A strand at a protein's surface poses an awkward chemical problem. Its backbone can offer hydrogen bonds, but water satisfies those too, and so does almost any other strand. A binder has to supply a matching backbone and also suit the polar and charged side chains around it. Here the target is a peptidase C51 domain-containing protein from Rhodobacterales, possibly just one domain of it, and the binder is a 67-residue minibinder.

Target sequence: MPYTPATAIAFAQRQSGRYGDGQCWTLVEAAITGAGGRSSIPQTPNFGPNVAYVWGDVVEVSQLRAGDVVQYQNFTWTQNTRIDTTSPDGTGFSESSRTEGRGLPHHSGLVVRVISQGMVEVIEQNIPPRSGPVQTFQIALSAPATTTETTRSGTTVTVTTISHSVSGIVRCYRPIAAVP

Starting binder: MSDEDDERFNVEIEIRFPDGREVTLRMPLREFDRWVEEYMRENGLPYDEANERLEAELRQALAEEAR

Computed backbone of the complex, before any changes:
Amino acid sequence: MPYTPATAIAFAQRQSGRYGDGQCWTLVEAAITGAGGRSSIPQTPNFGPNVAYVWGDVVEVSQLRAGDVVQYQNFTWTQNTRIDTTSPDGTGFSESSRTEGRGLPHHSGLVVRVISQGMVEVIEQNIPPRSGPVQTFQIALSAPATTTETTRSGTTVTVTTISHSVSGIVRCYRPIAAVP
Amino acid sequence: MSDEDDERFNVEIEIRFPDGREVTLRMPLREFDRWVEEYMRENGLPYDEANERLEAELRQALAEEAR
Repeated sequence: MPYTPATAIAFAQRQSGRYGDGQCWTLVEAAITGAGGRSSIPQTPNFGPNVAYVWGDVVEVSQLRAGDVVQYQNFTWTQNTRIDTTSPDGTGFSESSRTEGRGLPHHSGLVVRVISQGMVEVIEQNIPPRSGPVQTFQIALSAPATTTETTRSGTTVTVTTISHSVSGIVRCYRPIAAVP
Repeated sequence: MSDEDDERFNVEIEIRFPDGREVTLRMPLREFDRWVEEYMRENGLPYDEANERLEAELRQALAEEAR
């Protein structure tokens, strides 16, 4: 029986609000096993609540694809957005940053798709302060290349630069077929 | 959530005007995300789109207030 990534993702995306007991593991486990994937239970050393779950074969962040699982441990990421504005009156800027965490100490999420190198769309639940409902997030798992975009409006030139930094541990897994 | 978490997980916006004036806003992520959740609800948007729009509106409001 093969693991079917599309089935796992569709299951997770169908959930509205809280799934089951609301734990991050519960959502991912149900999605994986319902899609023909092997349960994390026999694969996880010292299985129990809030541990470093193992979901299948280890893959690198650069090898991620839809249906893979991300297991975070004390993970922090910062997105920085800088907007430089130049006009006849001179140059100004704005700079914003957002710093988030996953896994204090452990958290699991299901990859919906890869957006770009190091950037993924993940469906998760139990993420404070969002009250823990099933939601999809864009997350930088490794610091992707800094992007720069220039736009022009009249005599104003705007340069937008987006960069990321990450810390902590991210382990990525490819579910394997359940053993009948 | 602890005071240490509020210092570690946050949103910060800094604006520097051509004349050299600066304005800065910093808030805990938990507070910002409550605004994002309300924005999502009011506008029927997914998190990341609501977040992007709210941040842009806040940046604009800060710039207008500082003038």

All structures and outcomes here are computed, with each substitution's effect inferred from how a prediction model rates the interface rather than from experiment.

In the starting model, the binder's first strand pairs with the target's strand from F93 to T99, while its second and third helices reach target residues including R98, R130 and F137. Each variant is compared with the parent, the best design so far.

## I13E in the first strand

Does I13E damage the interface between this binder and the target? Yes, predicted binding suffers badly. The binder's I13 only grazes the target's E95 and S96, yet with glutamate the model cannot place the binder reliably. Isoleucine suits a strand and may help support the fold, whereas glutamate brings an acid close to E95.

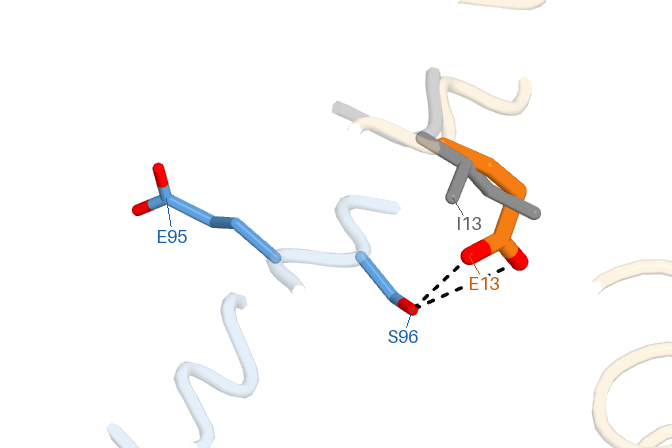
I13E near the target's E95 and S96, with the old side chain in gray, the new one in orange and target residues in blue. These views use one predicted model apiece and draw its polar contacts as dashes; a bond that most other predictions lack is treated as absent in the text.

## L29Q in the second helix

What does L29Q do to the binder's affinity? The prediction is that it lowers it. Leucine rests against the target's R98 and E100, and glutamine keeps those contacts while adding P129. Even charged residues have hydrocarbon stems, and a nonpolar side chain probably suits these better than an amide does.

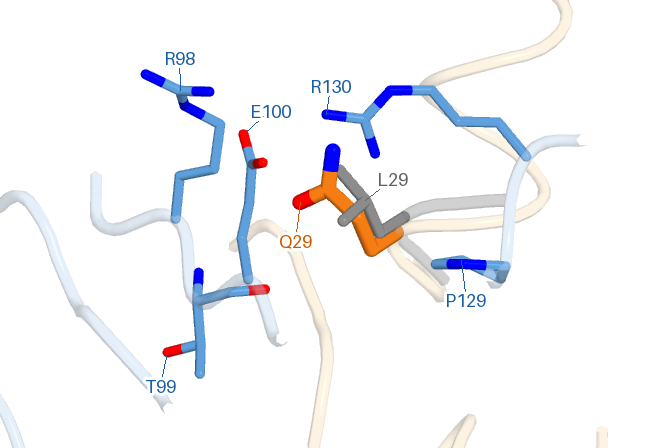
L29Q with the target's R98, E100, P129 and their neighbors.

## P18N in the loop after the strand

Any binding penalty from P18N? Yes, the model predicts one. Proline lies against the target's G90 and T91, and asparagine trades that fit for a hydrogen bond to the backbone of target D89. The bond apparently cannot make up for the ring's packing and rigidity.

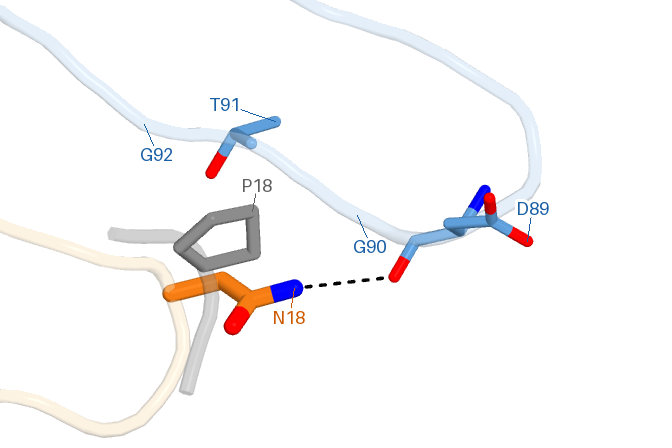
P18N beside target residues D89 to G92.

## E12D in the paired strand

How does binding shift, if at all, with E12D? It shifts downward in the model. Both residues make the same backbone hydrogen bond with the target's S97, so the contacts don't explain the loss. One possibility is that the shorter aspartate is less comfortable in a strand.

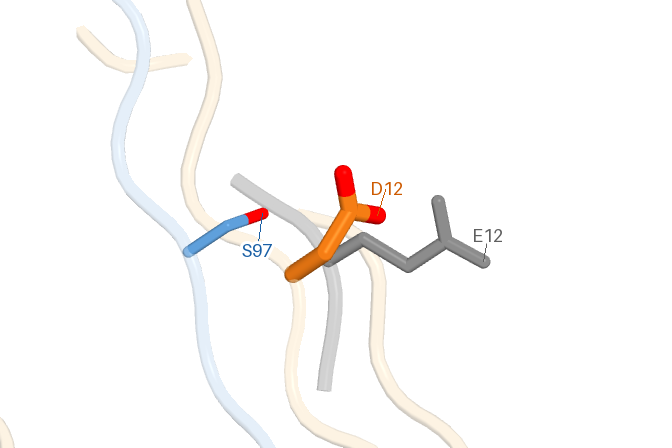
E12D opposite the target's S97.

## F32H in the second helix

Is the interface harmed by F32H? No, binding likely holds. The binder's phenylalanine has no consistent target contact, while histidine forms a hydrogen bond with the target's R98. That brings no clear gain, and the parent keeps F32.

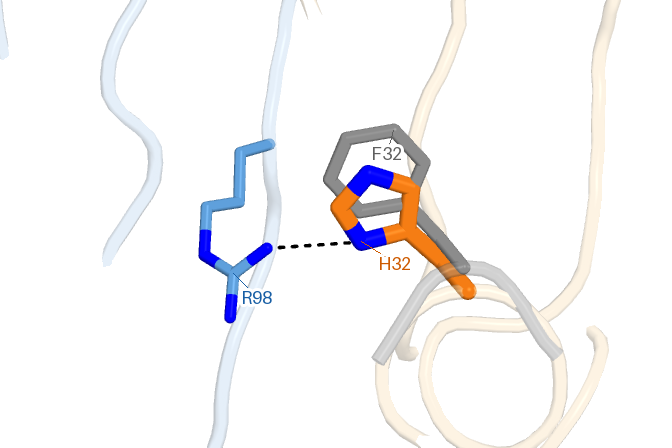
F32H next to the target's R98.

## D48F in the third helix

What happens to affinity with D48F? It is predicted to fall. Aspartate touches the target's Q138 and hydrogen-bonds to its backbone. Phenylalanine still touches Q138, but its ring cannot supply that bond, which plausibly accounts for the drop.

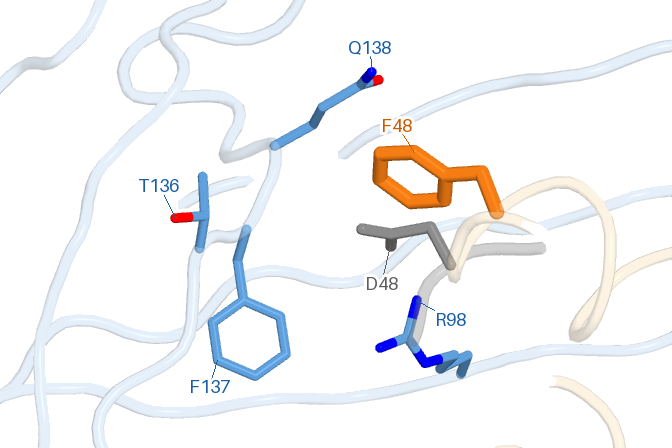
D48F with the target's R98, T136, F137 and Q138.

## N51E in the third helix

Does N51E carry a binding penalty? None is predicted, and no bonus either. The binder's asparagine leans on the target's R98 and hydrogen-bonds to it, and glutamate turns that bond into a salt bridge. The two seem to serve equally well, so N51 stays.

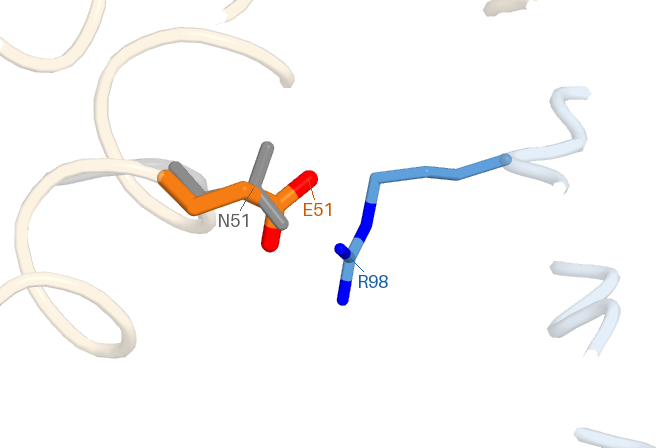
N51E beside the target's R98.

## E12K in the paired strand

Which way does E12K move binding, if at all? Modelled binding doesn't move, and E12 stays. The backbone bond to the target's S97 survives the charge reversal. Since lysine is tolerated where aspartate is not, side-chain length or strand preference probably matters more here than charge.

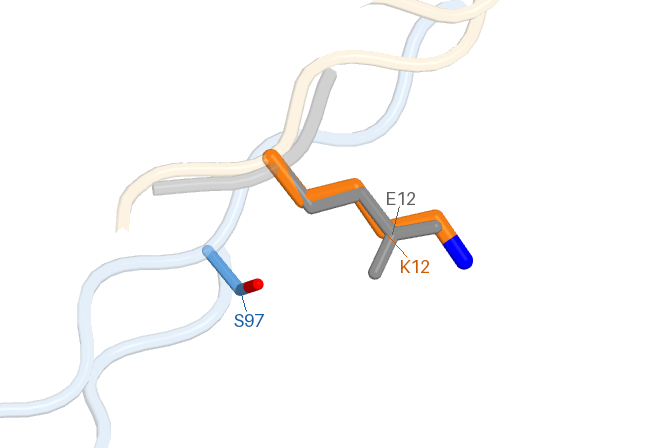
E12K opposite the target's S97.

## D33P in the second helix

Does D33P hurt the interface? Yes, predicted binding suffers severely. Aspartate forms a salt bridge with the target's R130, and with proline no dependable complex emerges. Proline both removes the charge and tends to break helices, so we can't assign the loss to the salt bridge alone.

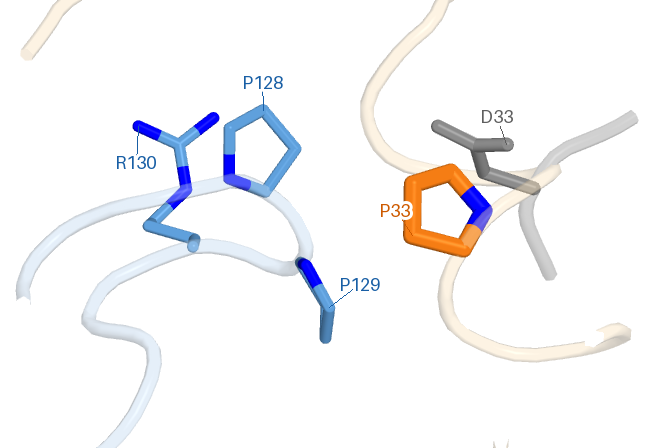
D33P near the target's P128, P129 and R130.

## N10E at the start of the strand

What does N10E do to affinity? It lowers the predicted affinity sharply. The backbone bond with the target's T99 persists, and the binder's R8 and F9 even gain contacts with target L104 and T76, respectively. These contacts leave the loss unexplained.

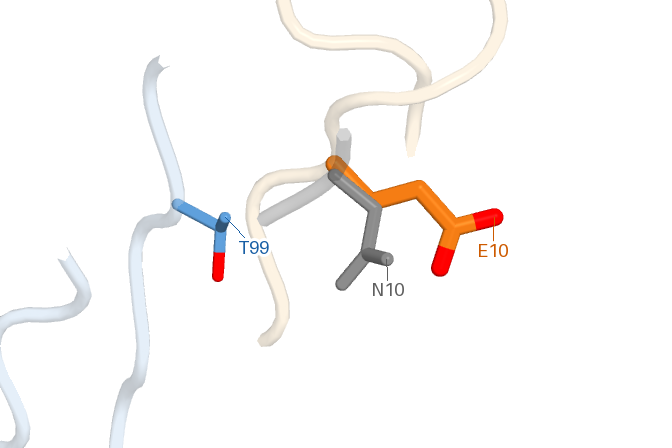
N10E opposite the target's T99.

## Y47R in the third helix

Is there a cost to binding from Y47R? No, the model predicts a bonus, and this variant becomes the parent. Tyrosine sits against the target's F137. Arginine keeps that contact and adds a hydrogen bond to target Q135, despite approaching the like-charged R130. Its long stem and polar tip may let it serve both partners.

Elsewhere, the binder's D48 moves its hydrogen bond from the backbone of Q138 to the side chain, and binder I15 loses touch with target S94.

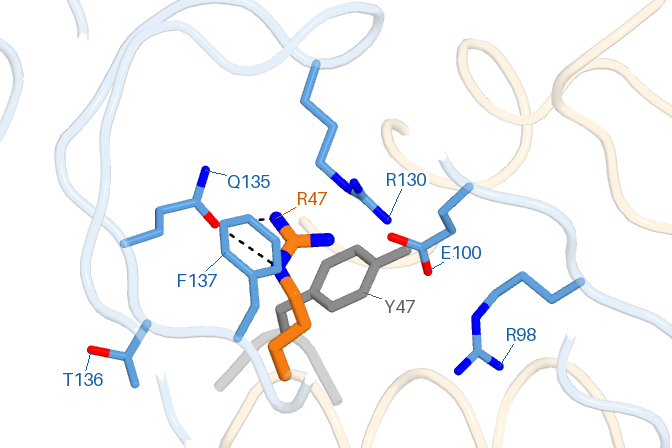
Y47R among target residues including R130, Q135 and F137.

## L29V in the second helix

How does binding respond to L29V? It is predicted to weaken. In the new parent, leucine reaches the target's R98, E100 and P129. The shorter valine loses P129, although the binder's D33 gains a salt bridge with R98. Together with L29Q, this suggests that the position needs both reach and nonpolar character.

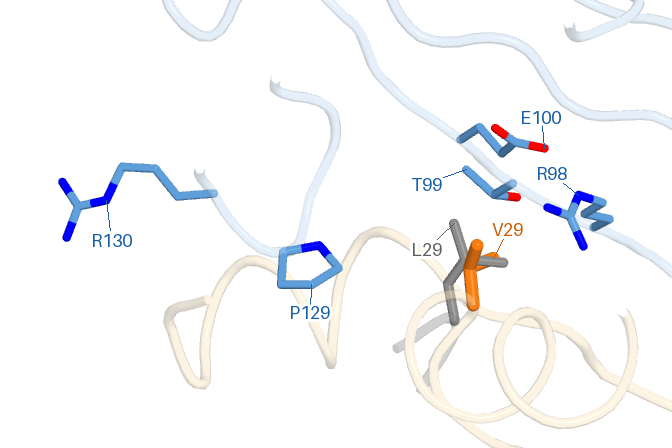
L29V with the target's R98, E100, P129 and their neighbors.

## P18S in the loop after the strand

Does P18S damage the interface? Yes, the predicted damage is large. Proline now lies along the target from D89 to G92, whereas serine merely brushes T91 and G92. As with asparagine, a more flexible polar residue seems a poor substitute for the ring.

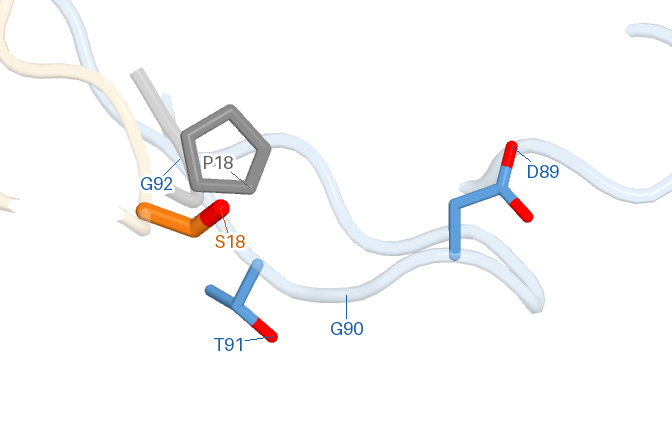
P18S beside target residues D89 to G92.

## M1Q at the N-terminus

What does M1Q do to affinity? Nothing meaningful is predicted, and M1 stays. Methionine touches the target's P128, while glutamine finds no lasting partner. Chain ends are often mobile, so this contact probably contributes little.

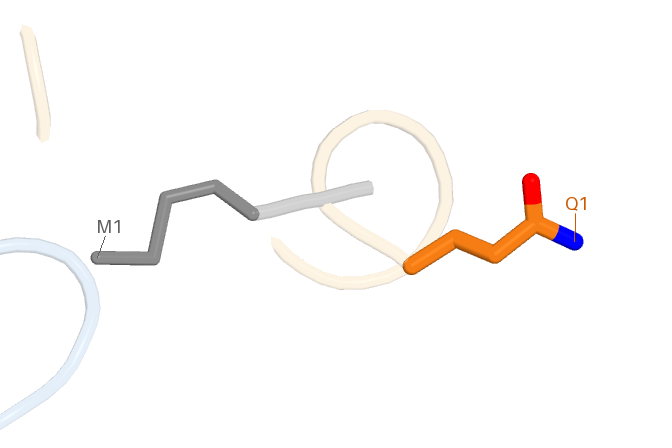
M1Q, with the old binder laid onto the new pose and no target residue close enough to draw.

## N10E alongside R47

Any penalty from N10E now that the parent carries R47? Yes, a large one is predicted again. This time the backbone bond with the target's T99 disappears, and glutamate only skims S97 to T99. The binder's R8 and I15 gain contacts with target L104 and S94, respectively. Because the earlier loss comes with the bond intact, the broken bond cannot be the whole explanation.

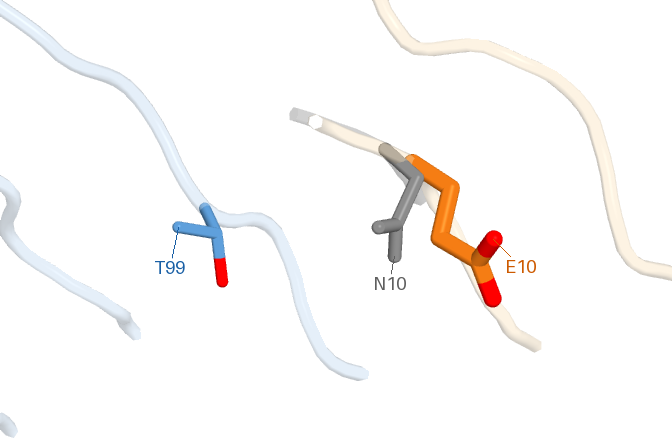
N10E opposite the target's T99, in the R47 background.

## R16D at the end of the strand

Does binding shift with R16D? It shifts steeply downward in the prediction. Arginine pairs its backbone with the target's F93 and also lies against that residue, while the aspartate variant has no trustworthy docked position. A short acid offers little surface to an aromatic ring and, as at position 12, may sit poorly in the strand.

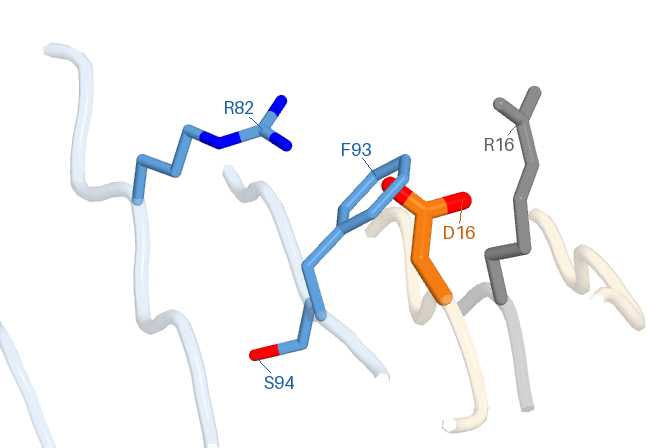
R16D near the target's R82, F93 and S94, with the variant laid onto the earlier design's pose.

## D5M in the first helix

Is D5M bad for the interface? No, predicted binding holds steady. Aspartate scarcely reaches the target's L104, while methionine nestles against L104, P128 and P129. The extra nonpolar contact brings no clear benefit, so the parent keeps D5.

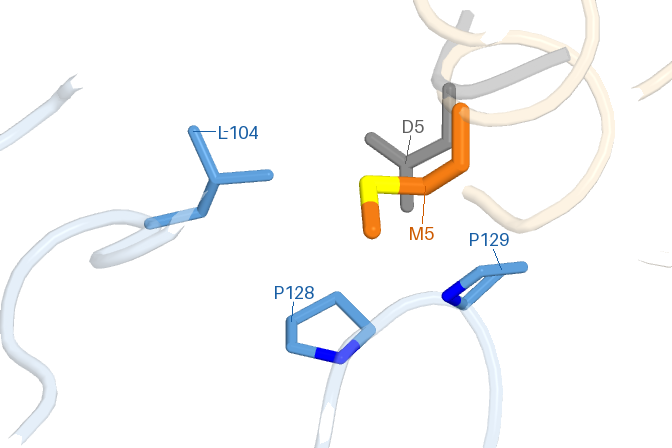
D5M with the target's L104, P128 and P129.

## I13V in the first strand

What does I13V do to affinity? It raises the predicted affinity, and the substitution is carried forward. Isoleucine presses on the target's S96 in this parent, while valine only grazes E95 and S96. Other binder residues gain contacts: I15 with target S94, N51 with R98 and R59 with S96, though P18 loses G92. Unlike glutamate, valine stays nonpolar and branched, and its smaller size may let its neighbors settle closer.

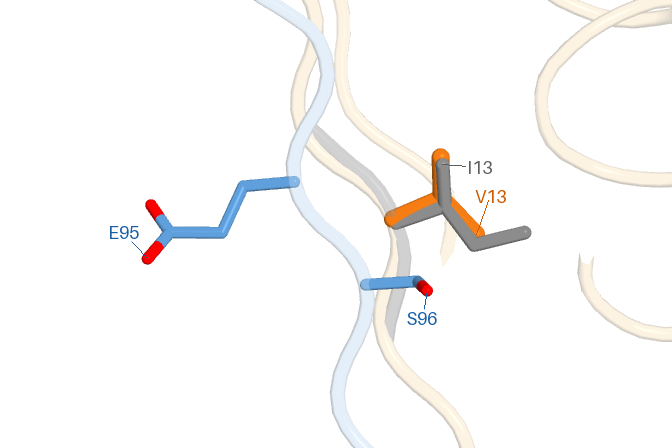
I13V near the target's E95 and S96.

## What this target wants from a binder

The best design combines Y47R and I13V. Its modelled interface is confident, and its predicted binding is far better than the starting binder's.

Final binder: MSDEDDERFNVEVEIRFPDGREVTLRMPLREFDRWVEEYMRENGLPRDEANERLEAELRQALAEEAR

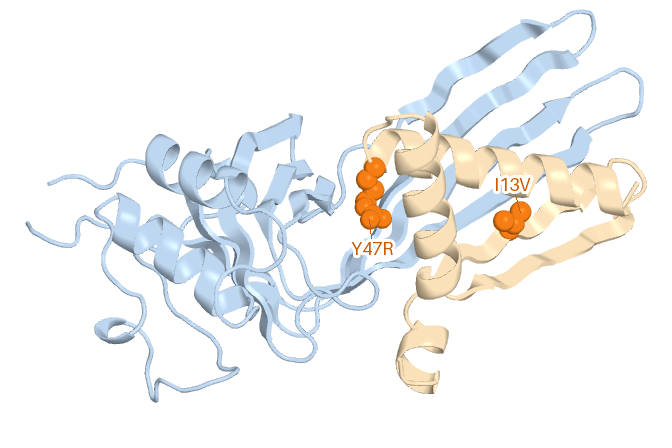
The final complex, with the target in pale blue, the binder in pale orange and the changed side chains as orange spheres.

The predictions favor a paired strand, with binder N10, E12, E14 and R16 bonding backbone to backbone with target T99, S97, E95 and F93. Side chains matter here too. The preferred choices are asparagine over glutamate at 10, a long residue of either charge at 12, a small branched nonpolar one at 13 and arginine over aspartate at 16. Proline at 18 fits the target's G90 and T91 better than either polar replacement.

On the helices, the predictions favor leucine at 29 against the target's R98 and E100, aspartate at 33 facing R130, and arginine at 47 reaching Q135 and F137. Aspartate beats phenylalanine at 48, although its hydrogen bond to Q138 is absent from the final model. Binder F9, V11, I15, E55 and R59 also line the interface but are untested, while positions 1, 5, 32 and 51 tolerate the substitutions tried.

The changes to avoid, by these predictions, are new acids at 10, 13 or 16, aspartate at 12, proline at 33, and polar or shorter replacements for L29. An added contact is not enough on its own: several variants gain one with no rise in predicted binding.